Engineer: The target is the nucleoside diphosphate kinase regulator from an unclassified Brevundimonas.

Target sequence: MSPRPKIYIGAADHDRLSRLVGDMPGAGVAGLLQQELDRAVVEPEGRPARGAPLYRWLHYVDGRSETPRRIQIVMPQDADIDAGKVSILSHVGAGLIGLAEGRTIAWTDPSGAERRLTLVRIEEPEDG

Starting minibinder: SDEAFEKFASYFSPNVARYLREAYRALRRGDERGFRETMERAARRFDDAEYAKEVLERNFGRQ

Computed backbone of the complex, before any changes:
């Protein structure tokens, strides 16, 4: 029942995620992602990210585990768990997208268990 | 349709898409066990396989 935190998604990420979800059958994670995209604050290009962007190294904690994890959220075609690249179409990816540092998102999984993810850190972008 | 399936599969990594094609062929021939076994293997390795399985069951099963 708690209000969901605002999320912040850059315009380019919002555009490509909206296209992805619009082409997807509305089920499970895709439905969650659509809801998050509909309510997101869309930010102009070139600003420091206030919410977790695609393709940026992030640190998060799952509420059932005390160990922080380091991942990137990526489009499904780039997913590679062994390289830390988590698909946006997973609960972790859809849950963390656009979330600000220190904020927690919670949901009830299909088994009825409460899941919580806390975004700890958005790493600085790497210069080329 | 085959075109709709291929468009859907194209959003996933090549390794996941390979599993999806195998699973799709199983659904087309009515092989429910083959479909489940294929998607179980995919889910052990890929974090978006559960979503993909749900889509195939609901939208591409049974002509």

Analyst: Every structure and binding outcome here is a computational prediction, not a measurement.

Engineer: The first step is F8L/D48A/R58F, on a binder with no reliable pose to read contacts from. I can only afford improvements. Does it qualify?

Analyst: It doesn't; predicted binding goes down. There is still no dependable pose to explain why, and the start remains the baseline.

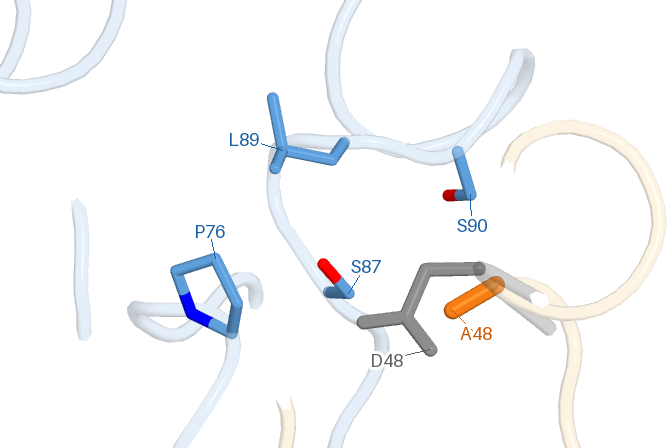
Binder mutation D48A near target P76, S87 and L89, with the old side chain gray, the new one orange and target residues blue. In every panel, a dashed line is a polar contact in that particular model; a bond that most other predictions lack is treated as absent in the text.

Engineer: Again without known contacts, does Y11H/V16E/R44K improve on the baseline?

Analyst: Yes, predicted binding improves, and all three carry forward. A defined pose appears: binder H11 rests against target L20, D23 and M24, hydrogen-bonds to D23, and makes a backbone hydrogen bond with target Q77. Binder K44 grazes target I81, while E16 makes no lasting contact. Histidine's small polar ring plausibly suits this partly greasy, partly acidic patch, though its effect isn't isolated.

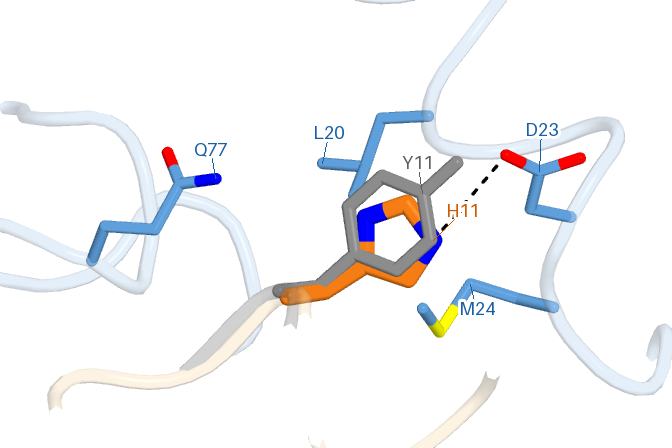
Y11H beside target L20, D23, M24 and Q77.

Engineer: Binder F12 sits against target P76 and L89, V55 against P25, and R58 brushes A27. Does F12Y/V55L/R58K bind better?

Analyst: No, it is predicted to bind far worse, with no trustworthy pose. An added hydroxyl or a larger leucine may fit these nonpolar contacts poorly.

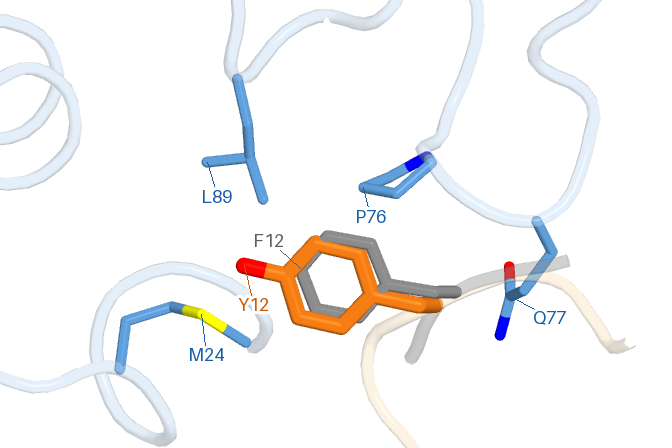
F12Y laid onto the earlier pose, near target M24, P76, Q77 and L89.

Engineer: E54, in the binder's fourth helix, just reaches target G28. Is binding lower or higher after E54I?

Analyst: Higher in the prediction, so it becomes the baseline. I54 only grazes target A27, but binder F12 gains contact with target M24, Y51 with V29, and R58 settles against A27. Binder H11 loses its hydrogen bond to target D23. The benefit may come from a shifted fit.

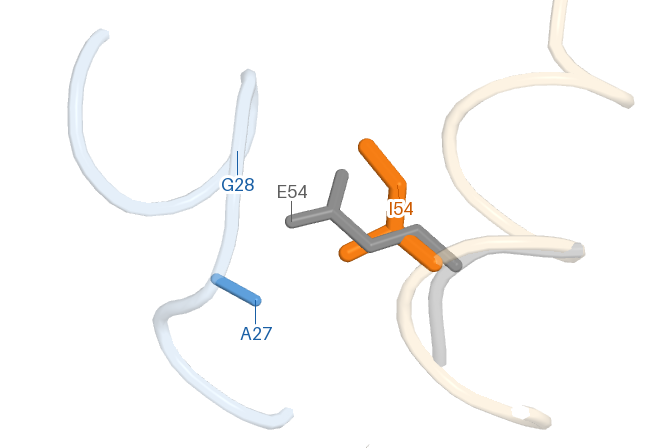
E54I beside target A27 and G28.

Engineer: Next is E32K/D47S/I54E. Binder E32 has no steady partner, and I54 grazes target A27. Binder D47 lies against target I81, V86, S87 and S90, hydrogen-bonding to the S87 backbone. Does this make the cut?

Analyst: It does; predicted binding goes up, and we keep all three, restoring E54. Binder S47 retains the backbone bond, perhaps with less cost than burying a charge. K32 stays out of contact, and E54 skims target A27 and G28. Binder H11 regains its bond to target D23, F12 packs against P76, and R45 forms a backbone bond with I81. The packing gained by binder F12 and R58 in the previous step recedes. Isoleucine at 54 appears dispensable here.

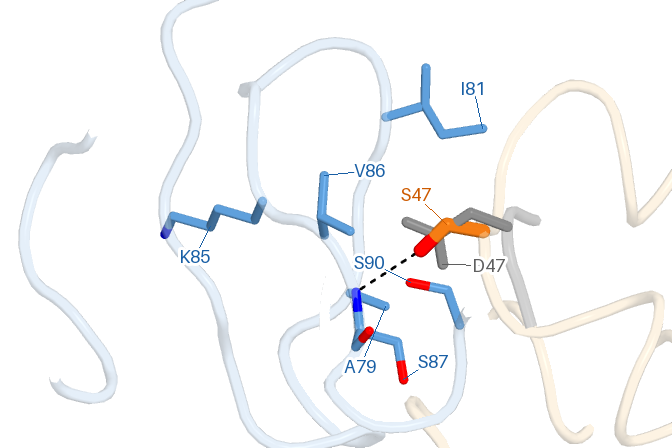
D47S among target I81, V86, S87 and S90.

Engineer: Binder E57, in the fourth helix, has no stable target contact. Is E57Q an improvement on the baseline?

Analyst: No, predicted binding declines. Q57 makes no steady contact either, yet binder F46 loses its packing against target A79. Local contacts don't explain this.

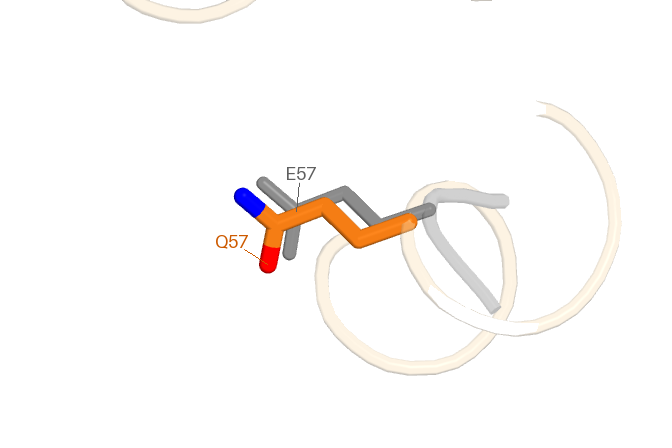
E57Q, with no target residue close enough to draw.

Engineer: Binder F12 leans on target P76 and L89, and R58 lightly touches A27. Does F12I/R58A bind better?

Analyst: No, modelled binding is much worse, and the pose becomes uncertain. Branched isoleucine may not replace a flat ring against proline, though shortening residue 58 could also matter.

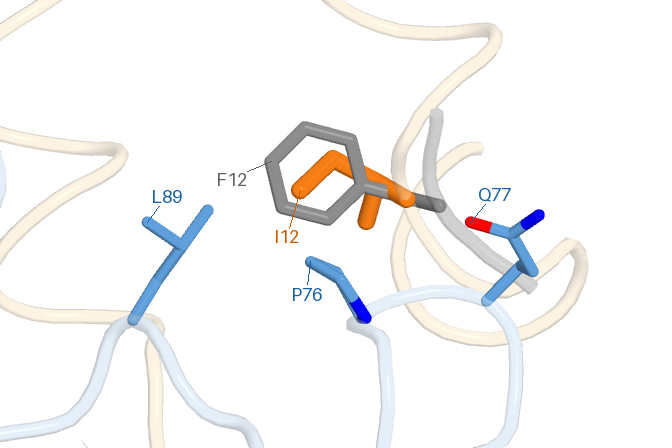
F12I near target P76, Q77 and L89.

Engineer: Binder F8, in the first helix, covers target M24 and P25. S13 contacts target Q77 and shares a backbone hydrogen bond with P76, while R58 brushes A27. Is binding lower or higher after F8W/S13T/R58K?

Analyst: Much lower, as computed, with no reliable pose. Tryptophan and threonine both add bulk where there may be little room. R58K has now appeared in two large losses, but never alone.

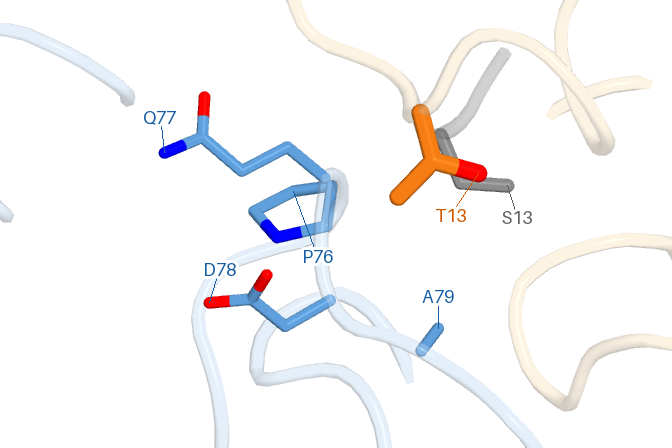
S13T laid onto the earlier pose, near target P76, Q77, D78 and A79.

Engineer: Binder R58 skims target A27, and G61, near the binder's end, holds no contact. Is R58M/G61P worth the budget?

Analyst: It is; predicted binding rises, making this the baseline. M58 still only grazes target A27, and P61 stays clear. Losing a charge beside alanine or stiffening the tail might help, but the contacts show no cause.

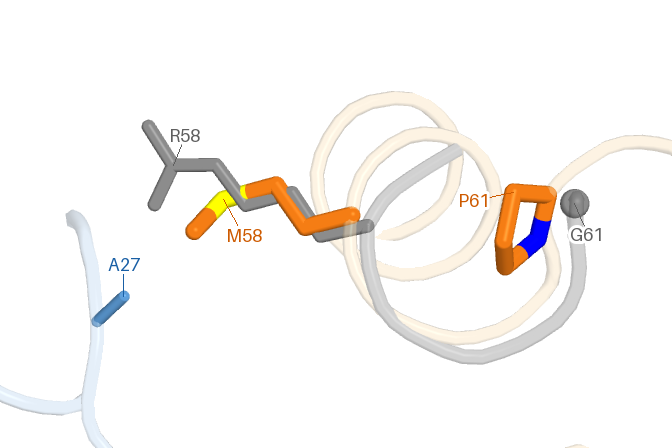
R58M/G61P, with target A27.

Engineer: Now F12L/S47K/D48E. Binder F12 rests on target P76. S47 contacts target V86 and bonds to the S87 backbone, while D48 hydrogen-bonds to S87 and lies against it and L89. Does binding improve over the baseline?

Analyst: No, predicted binding falls sharply, leaving no dependable pose. Longer side chains may overshoot the short polar contacts of this binder loop, and the ring at 12 is gone too.

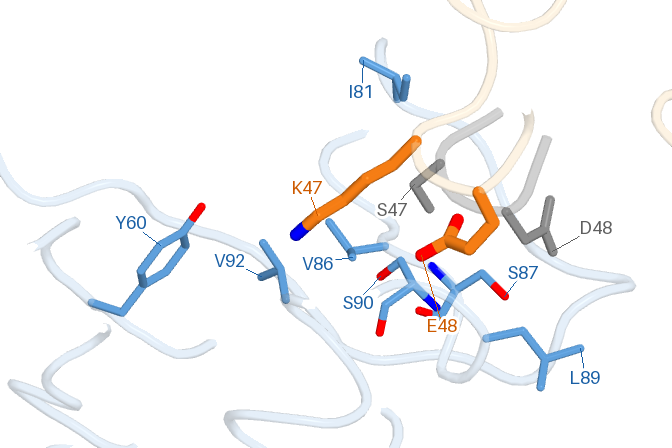
S47K/D48E laid onto the earlier pose, near target I81, V86, S87 and L89.

Engineer: With binder F12 on target P76, and D48 on S87 and L89, does F12M/D48V bind better?

Analyst: No, it is expected to bind far worse, and its placement is unclear. Valine cannot make aspartate's side-chain hydrogen bond, and methionine lacks the ring. Either could be responsible.

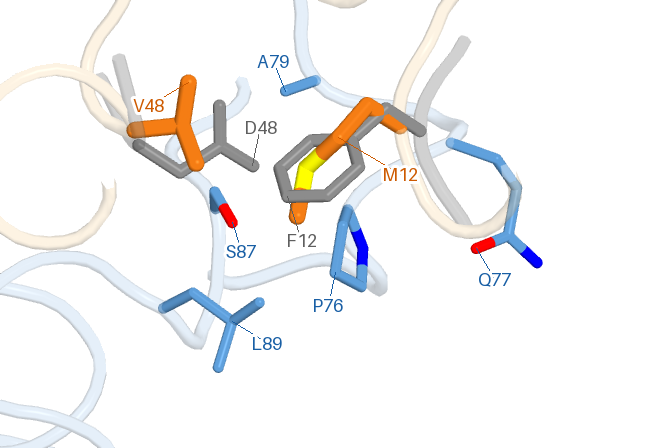
F12M/D48V near target P76, Q77, S87 and L89.

Engineer: Binder K44 grazes target I81, S47 holds V86 and the S87 backbone, and N59 brushes P25. Is binding lower or higher after K44R/S47P/N59K?

Analyst: Far lower in the model, although a pose survives. Binder R44 loses contact, P47 moves against target I81, and K59 packs on P25. The bond to target S87 from position 47 disappears, plausibly because proline has neither a hydroxyl nor a backbone NH. Binder F12 trades target P76 for M24, R45 loses its backbone bond with I81, and F46 leaves A79.

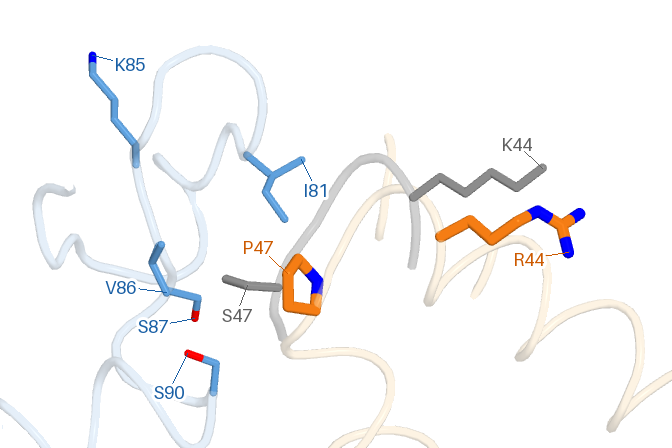
K44R/S47P beside target I81, V86 and S87.

Engineer: A43, in the binder's third helix, only just meets target I81. Does A43L earn a place?

Analyst: It doesn't; predicted binding drops. Leucine touches target I81 no more firmly, and binder F46 loses target A79. The extra bulk may nudge the neighboring loop.

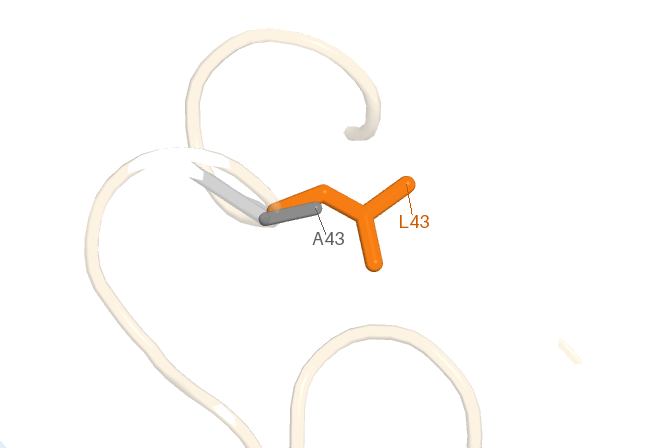
A43L, with no target residue close enough to draw.

Engineer: Binder Y51 nestles among target M24, V29, A30 and L89 and hydrogen-bonds to the P25 backbone. F12 still meets target P76, and D48 meets S87 and L89. Does F12M/D48S/Y51H improve on the baseline?

Analyst: No, computed binding declines steeply, without a credible pose. Histidine is shorter and more polar than tyrosine, so it probably fills that hydrophobic patch poorly. Two other contact residues change with it, however.

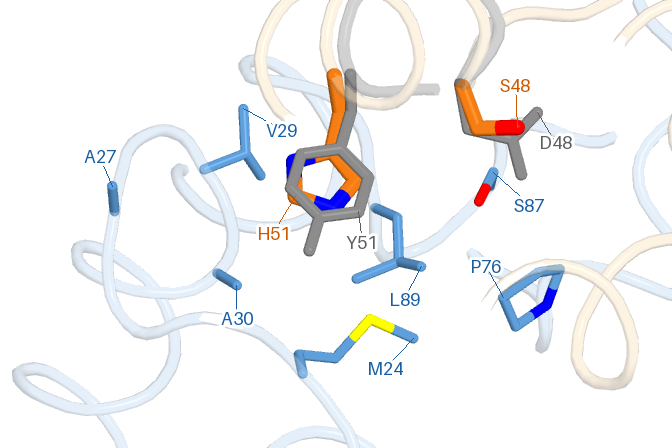
D48S/Y51H near target M24, V29, A30, S87 and L89.

Engineer: Binder S47 and D48 both bond to target S87, and Y51 spans the patch around V29. Does S47Q/D48S/Y51L bind better?

Analyst: No, the prediction is far worse, and the pose is unresolved. Leucine is hydrophobic but cannot supply tyrosine's hydroxyl, and both loop mutations alter the reach toward target S87.

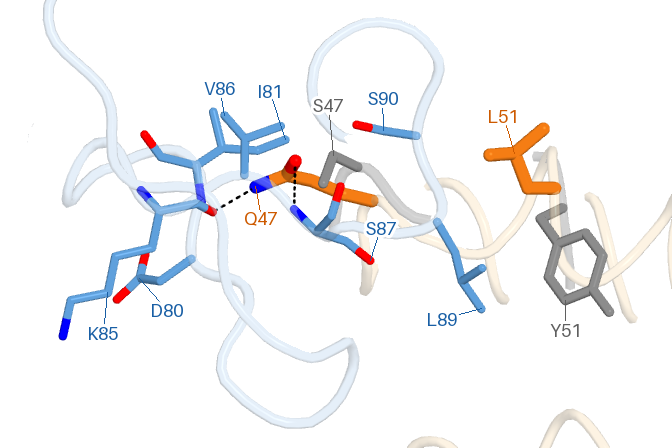
S47Q/Y51L near target I81, V86, S87 and L89.

Engineer: Binder F12 rests on target P76, K44 grazes I81, and Y51 bonds to P25 amid its nonpolar neighbors. Is binding lower or higher after F12K/K44L/Y51I?

Analyst: Much lower, by prediction, again with no reliable pose. Removing both rings and putting a charge beside target P76 probably undermines the packing.

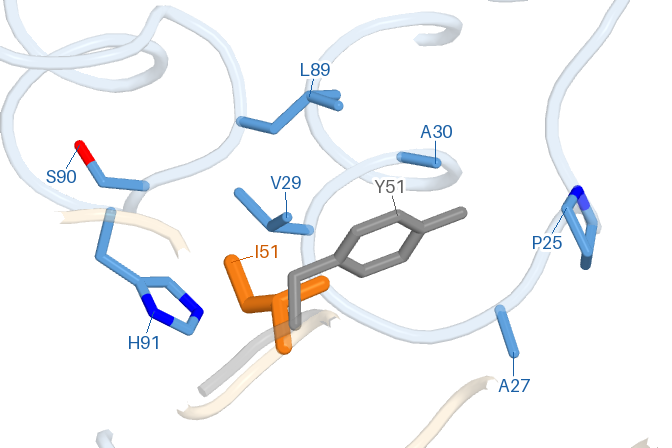
Y51I laid onto the earlier pose, near target P25, V29, A30 and L89.

Engineer: Which design is best overall?

Analyst: The baseline from step nine, carrying Y11H/V16E/E32K/R44K/D47S/R58M/G61P. It has a confidently modelled interface and is predicted to bind far better than the start.

Final sequence: SDEAFEKFASHFSPNEARYLREAYRALRRGDKRGFRETMERAAKRFSDAEYAKEVLEMNFPRQ

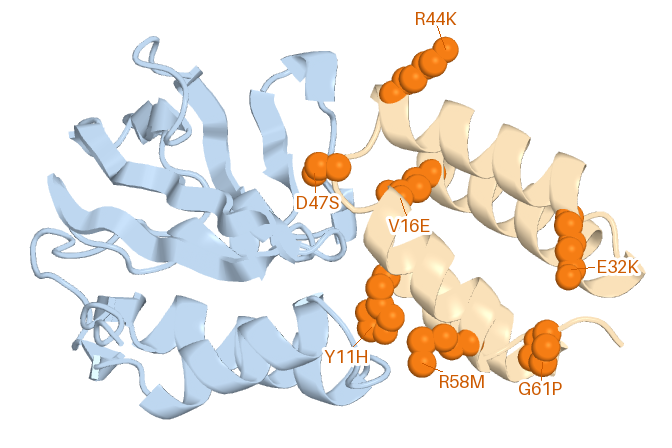
The final complex, with the target pale blue, the binder pale orange and side chains that differ from the start as orange spheres.

Engineer: What does this target want from a binder?

Analyst: The predictions favor aromatic packing edged with short polar contacts. Binder Y51 covers target M24, V29, A30 and L89 while bonding to the P25 backbone. Binder F8 meets target M24 and P25, V55 meets P25, and F12 meets P76. Histidine suits binder position 11, beside target L20, D23 and M24, with small S13 against target Q77.

In the binder loop after the third helix, they favor serine at 47 and aspartate at 48, both bonding to target S87. These are supported by binder F46 on target A79 and binder R45's backbone bond with target I81.

They disfavor leucine at binder position 43, glutamine at 57, proline or long side chains at 47, and replacing F12, D48 or Y51. Only the first two were isolated, so the other warnings rest on combined mutations.